Researcher: The target is a Staphylococcus pathogenicity island protein, with this sequence: MDNRHLKNLIVDYIENNKGTSFVELESIFVREGYDYKGQVAFANAEYPNILYWSGWNQEAMDIIIELINDKVIDIEQCLEEVYLIDGKCLKYPLPKNNISDEKEYWIPIVFNSVKEAIK

The starting design is a 67-residue minibinder: QKLSKKEVLELSKETGLVYVKIDSKDKPLALLKKDENGNVYVIPVNGDDKEPKPYPFPSDFDPVEEV

Modelled complex:
Amino acid sequence: MDNRHLKNLIVDYIENNKGTSFVELESIFVREGYDYKGQVAFANAEYPNILYWSGWNQEAMDIIIELINDKVIDIEQCLEEVYLIDGKCLKYPLPKNNISDEKEYWIPIVFNSVKEAIK
Amino acid sequence: QKLSKKEVLELSKETGLVYVKIDSKDKPLALLKKDENGNVYVIPVNGDDKEPKPYPFPSDFDPVEEV
Repeated sequence: MDNRHLKNLIVDYIENNKGTSFVELESIFVREGYDYKGQVAFANAEYPNILYWSGWNQEAMDIIIELINDKVIDIEQCLEEVYLIDGKCLKYPLPKNNISDEKEYWIPIVFNSVKEAIK
Repeated sequence: QKLSKKEVLELSKETGLVYVKIDSKDKPLALLKKDENGNVYVIPVNGDDKEPKPYPFPSDFDPVEEV
């Protein structure tokens, strides 16, 4: 599959749907017949025990990473309820007070369009 | 009473989230990957240092749960 087409669909969706979750992106992948599943997680580089999402392959993660690095989209923390409504979550505690170096945490995030936000 | 997704998204933007703030000016992002032996590595995807580093925790790489 040509990732350029998939990128355009993702960007268009995010531009029209403020606060897009990973679960919504998975729905785009499924609709397009794109195999996104794998064993790669998306995390904070400074605190890698803080995970944003998991269960994608490298190619799928690279699509989102390229859009972030090109300043087309950005990420924003969100309430867990966004993901509960969308029907999936990570099985890690939320880091509400202090972060232990001894366990993993989940911080839910959503995507926003940088171009739409400027407008 | 449950809020709609749109209402939850607005609440996320307008109220302080209760998570510990770990913001940096560049939002340091990485991928966590397993090698063929099950060892986990942190692979930075932005910033100046992109060298893979060992991940110090046992990893459950299937943590996604349907609700």

How does it sit on the target?

Modeller: All structures and binding effects here are computed, not measured. The binder's helix lies against target L79 and V82, with binder K5 forming salt bridges to target E24 and D86. The following loop runs past target C78 and P95. The first strand pairs with the backbone of target A41 and A43, setting binder L29 and L31 against a hydrophobic patch around target F42. The binder's tail pairs with target C89 and K91.

Researcher: What happens with V18→Y and Y19→F together?

Modeller: The pair is predicted to be helpful, and this variant becomes the current lead. Binder V18 touches only target K96, whereas Y18 nestles among target Q77, C78, L94, P95, I107 and P108 and hydrogen bonds to the C78 backbone, largely taking over from binder Y19. The new F19 inherits binder V20's backbone hydrogen bond to target P95 and its contacts with N97, N98 and I99, while V20 reaches target Y47 and I50. The loop seems to slip by one residue into a better fit, though neither swap can be credited alone.

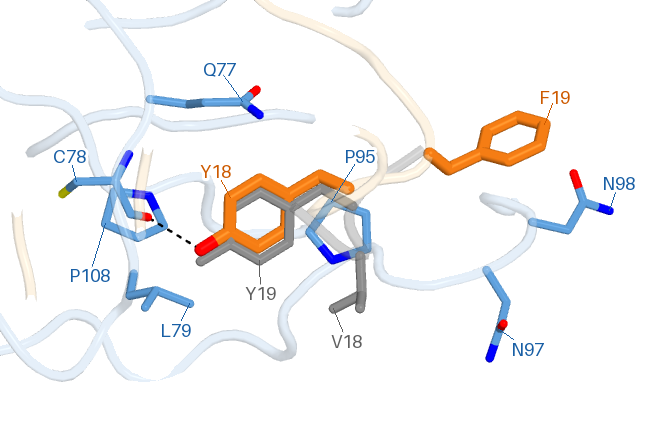
V18→Y and Y19→F near target C78, P95 and N97, with the old binder laid onto the new pose, old side chains gray, new ones orange and target residues blue. These views use one predicted model apiece and draw its polar contacts as dashes; the text counts only contacts that most of the models share.

Researcher: What about F61→S?

Modeller: It is expected to enhance affinity and is carried forward. Binder F61 leans on target Q39, while serine makes no lasting contact. Binder K34 now hydrogen bonds to that glutamine, and the backbone of binder D62 to target K91. Removing a bulky ring may let polar partners meet.

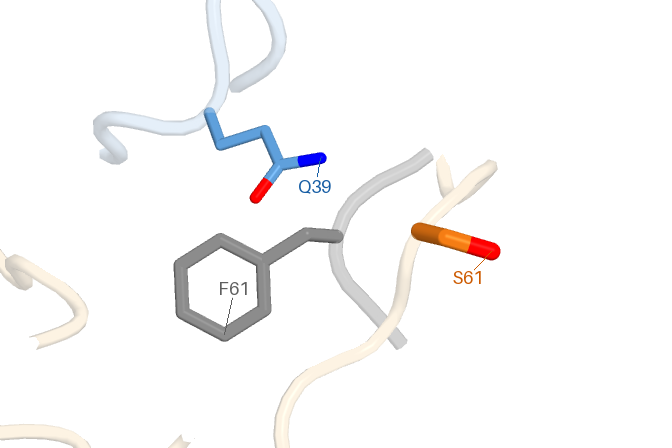
F61→S beside target Q39.

Researcher: And Y18→I?

Modeller: This variant is predicted to bind far more weakly than the current lead. Isoleucine only grazes target Q77 and I107, and binder F19 loses its backbone bond to target P95. A short, branched side chain probably cannot span the site that tyrosine fills.

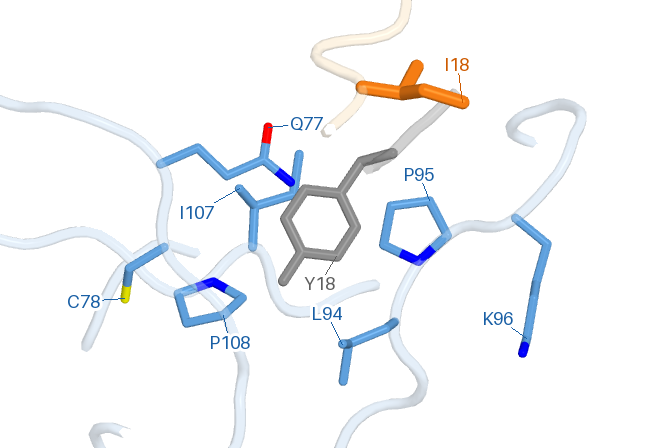
Y18→I among target Q77, C78, P95 and I107.

Researcher: How does Y18→D fare alongside A30→V?

Modeller: The combination is predicted to be very harmful. Binder D18 forms a salt bridge with target K96 but gives up the tyrosine's contacts. Binder V30 keeps alanine's backbone bond to target A43 and adds contact with that residue. I suspect the aspartate, since a charge suits the largely nonpolar tyrosine site poorly, but the valine's effect is not isolated.

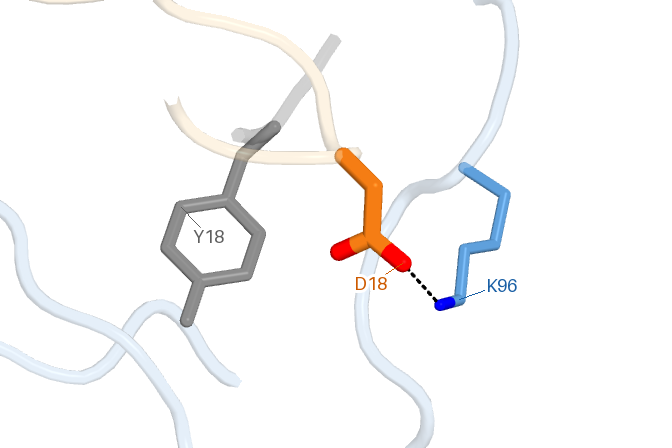
Y18→D and target K96, with the old binder laid onto the new pose.

Researcher: What does Y18→L do?

Modeller: It is expected to reduce affinity sharply. Leucine finds no stable partner on the target, and the neighbouring binder residues suffer too: F19 loses its bond to target P95, and V20 leaves target Y47. Hydrophobicity alone apparently cannot hold this loop in place.

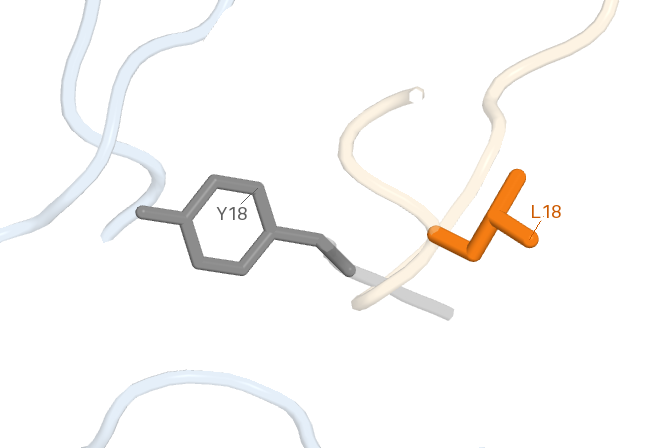
Y18→L, with the old binder laid onto the new pose and no target residue near enough to draw.

Researcher: Suppose Y18→D comes with D49→G.

Modeller: Much weaker binding is predicted. Here binder D18 merely brushes target L79 and K96, and binder F19 lets go of target N97 and N98. Binder position 49 makes no persistent contact as either residue, so losing the tyrosine is the likelier cause.

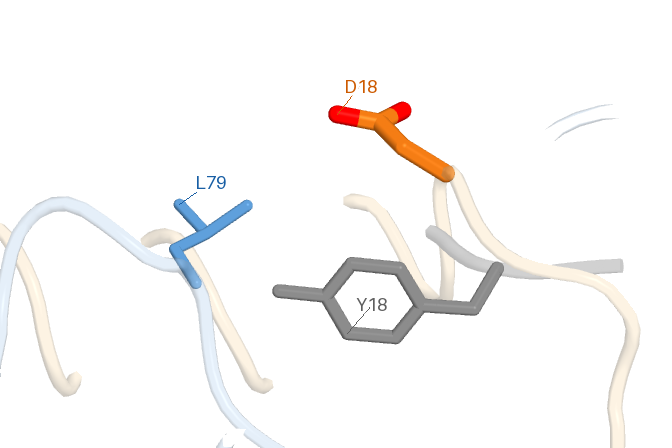
Y18→D near target L79, with the old binder laid onto the new pose.

Researcher: And Y18→T?

Modeller: That swap is predicted to be very harmful as well. Threonine has no consistent contact with the target, and binder F19 again loses its backbone bond to target P95. A hydroxyl on so short a side chain seems no substitute for tyrosine's reach and broad ring.

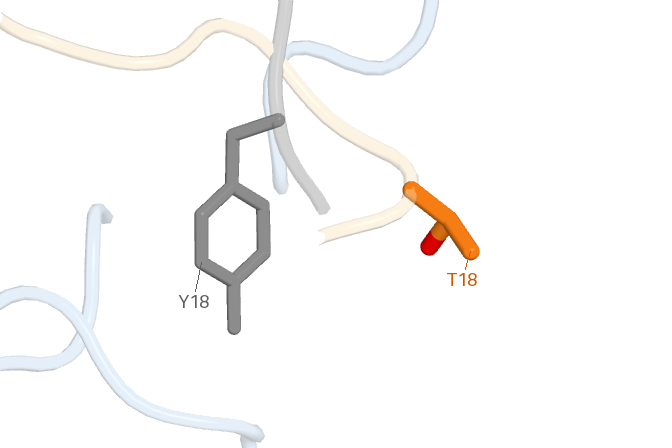
Y18→T, with the old binder laid onto the new pose and no target residue within drawing range.

Researcher: What about Y18→S with F19→W?

Modeller: Together they are expected to reduce affinity, so the current lead stays. Binder S18 just skims target Q77. W19 has only glancing contact with target K96 and N97, where phenylalanine lies along N97 to I99. A bigger ring next door does not appear to make up for the missing tyrosine.

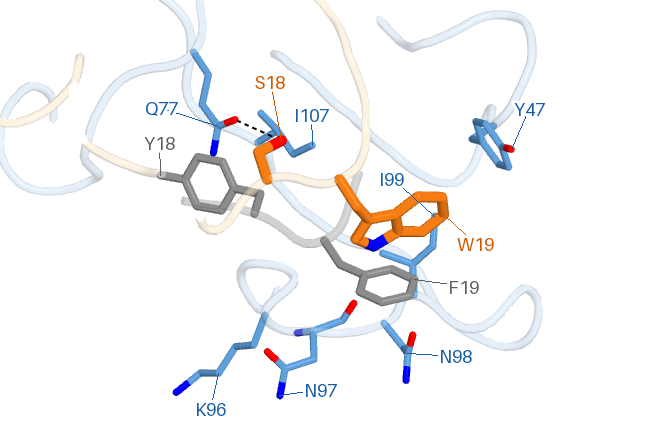
Y18→S and F19→W with target Q77, K96, N97 and I99.

Researcher: How does L17→G compare?

Modeller: The variant is predicted to bind more weakly. Binder L17 rests against target Q77 and L79, while glycine makes only faint contact with target K96, and binder V20 loses target I50. Glycine removes nonpolar surface and may also loosen the loop.

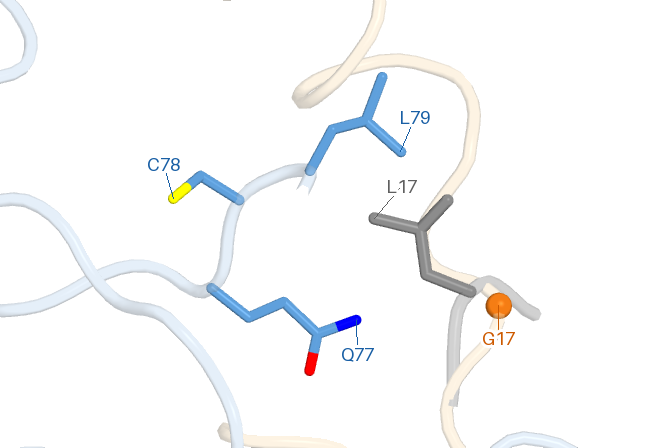
L17→G beside target Q77, C78 and L79.

Researcher: What comes of E14→Q, S59→L and E65→Y?

Modeller: This variant is predicted to bind more tightly and becomes the current lead. Binder Y65 keeps glutamate's backbone bond to target C89 and spreads its contact from target K91 to C89 and L90, as a flat ring can along a strand. Binder D62 also gains a salt bridge with target K91. Binder Q14, like the glutamate before it, hardly reaches target Q77, and L59 lightly touches target Q39 and A41, where serine has no firm contact. The tyrosine is a plausible contributor, but the credit belongs to the set.

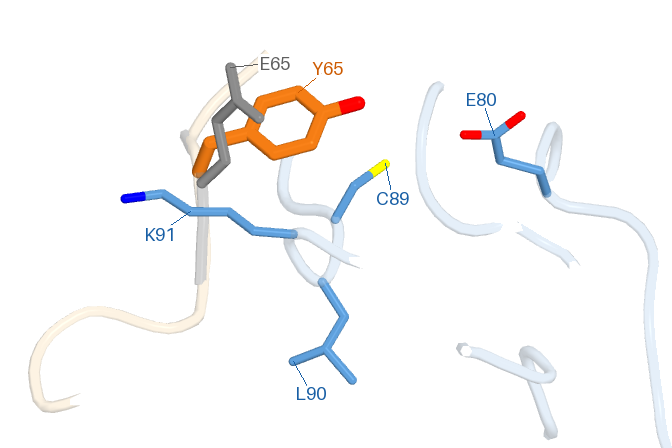
E65→Y with target E80, C89, L90 and K91.

Researcher: And L9→F, I22→P and L32→F?

Modeller: These are expected to reduce affinity greatly. Binder F9 keeps target V110 but trades G19 and V82 for E76. Binder P22 loses isoleucine's hold on target Y52 and Q77. Binder F32 retains leucine's contacts and adds target P48. Proline may distort the loop, or the larger rings may fit poorly, and this variant cannot distinguish those causes.

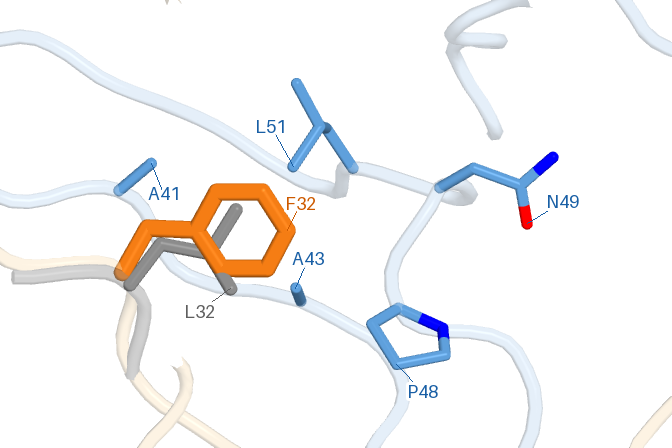
L32→F among target A41, A43, P48 and L51.

Researcher: What happens with P28→Q and P58→Y?

Modeller: The pair is predicted to be very harmful, and the binder cannot be placed reliably, so its new contacts are unknown. In the current lead, binder P28 makes a backbone hydrogen bond with target A45, and binder P58 sits at the fringe of target E104. Prolines restrict the backbone, so either might help hold the binder's shape.

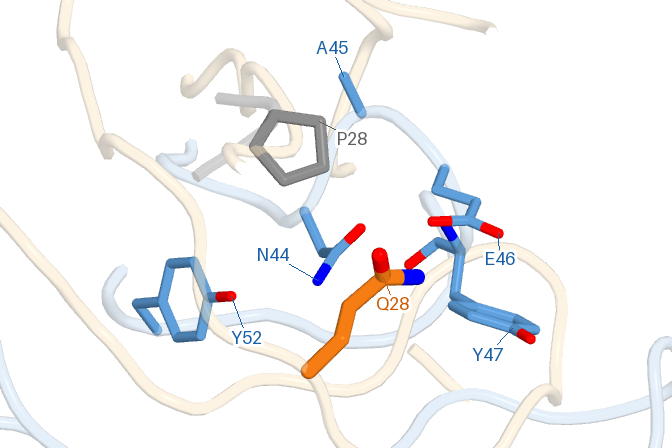
P28→Q near target N44, A45 and E46, with the variant laid onto the earlier design's pose.

Researcher: How about L29→Q, V45→F and F57→L?

Modeller: The variant is predicted to bind much more weakly. Binder Q29 keeps target F42 but loses Y52 and I68. Binder F45 still meets target I65 but lacks valine's backbone bond to target N69, while binder L57 preserves the contacts with target E102 to E104. Binder Y18 also loses part of its site. A polar amide in a hydrophobic patch is a reasonable suspect, though the other swaps may contribute.

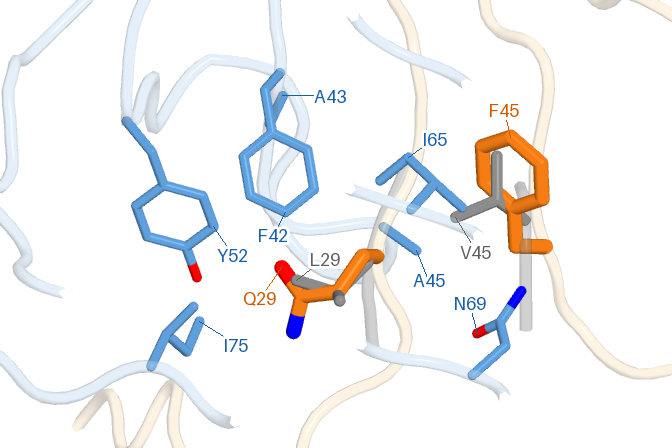
L29→Q and V45→F with target F42, Y52, I65 and N69.

Researcher: What does I22→V do?

Modeller: It is predicted to be harmless, with no clear gain, so the current lead keeps isoleucine. Valine retains target Y52 and Q77 and adds target I75, E76, I107 and I109. The extra contacts do not explain the unchanged outcome.

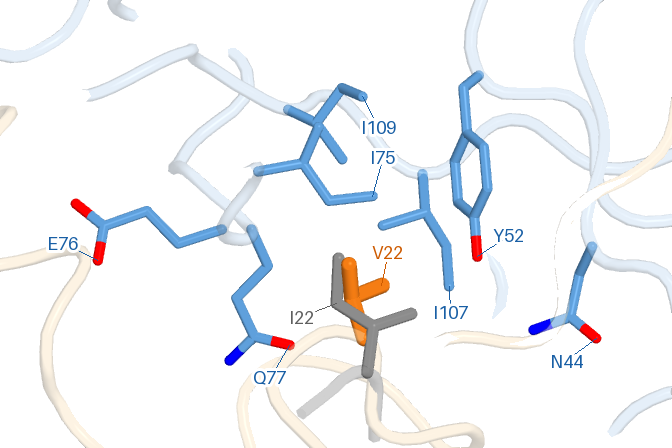
I22→V among target Y52, I75, Q77 and I109.

Researcher: And K5→V with L31→F?

Modeller: A large reduction in affinity is expected. Binder V5 touches target G19 but cannot make lysine's salt bridges to target E24 and D86, and binder V8 and L9 lose contacts along the same helix. Binder F31 keeps leucine's partners, target V40, F42, M61 and I65, and adds Q58. The lost charge may unseat the helix, although crowding by the new ring is also possible.

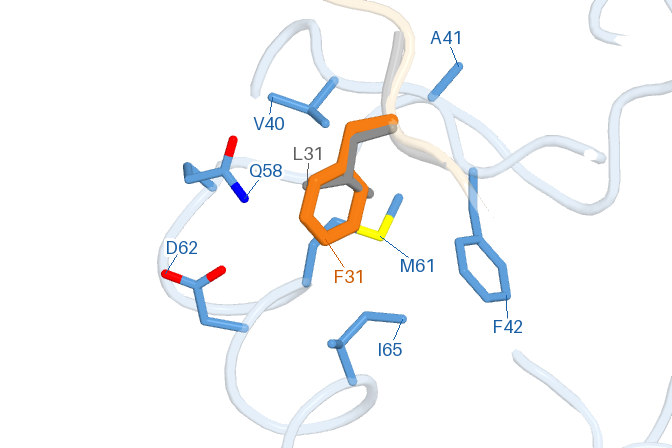
L31→F among target V40, F42, Q58, M61 and I65.

Researcher: What about L29→R?

Modeller: It is predicted to be very harmful. Arginine still reaches target F42 and I68 but loses Y52, and binder Y18 loses its hold on target C78 and P95. As in the glutamine variant, a polar group in this hydrophobic patch seems to disturb the tyrosine's site too.

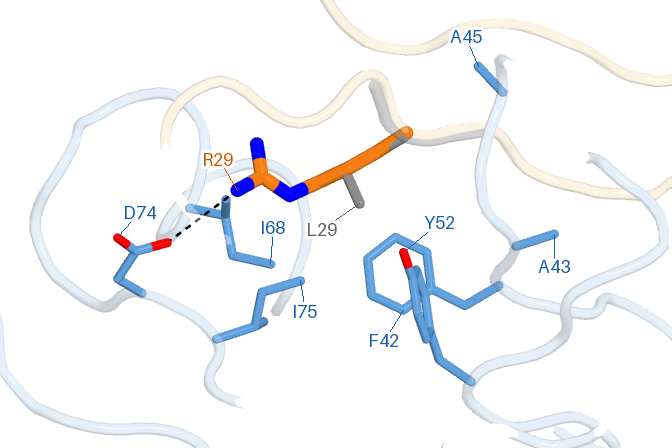
L29→R with target F42, Y52 and I68.

Researcher: Which design comes out best overall?

Modeller: The one carrying E14→Q, V18→Y, Y19→F, S59→L, F61→S and E65→Y. It is predicted to bind far more tightly than the start, with a confidently modelled interface.

Its sequence is: QKLSKKEVLELSKQTGLYFVKIDSKDKPLALLKKDENGNVYVIPVNGDDKEPKPYPFPLDSDPVYEV

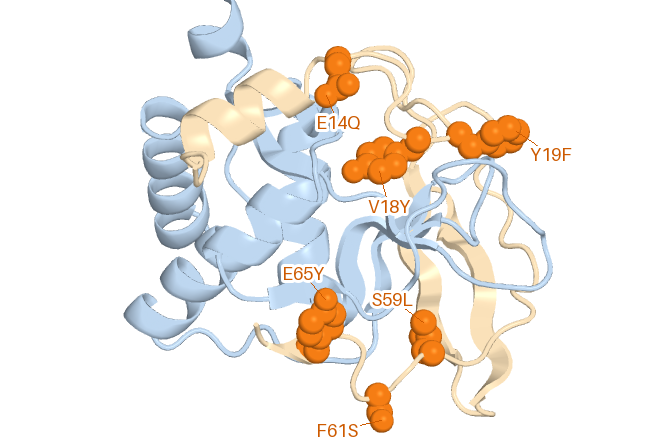
The whole final complex, with the target pale blue, the binder pale orange and side chains that differ from the start as orange spheres.

Researcher: So what does this target want from a binder?

Modeller: The predictions favor tyrosine at binder position 18, lying among target C78, P95 and I107, flanked by leucine at 17 and phenylalanine at 19. Other aromatics at 18 are untested. They also favor leucine at binder 29 against target F42, Y52 and I68, on a strand paired with the target's backbone. Binder 22 accepts isoleucine or valine, and 61 does better with serine than phenylalanine. A lysine at binder 5 facing target E24 and D86, and a tyrosine at 65 along target C89 to K91, have support only from combined swaps.

The predictions argue against small, aliphatic or acidic residues at binder 18, glycine at 17, and a charged or probably any polar side chain at 29. More tentatively, they discourage introducing proline at binder 22 or replacing the prolines at 28 and 58 together.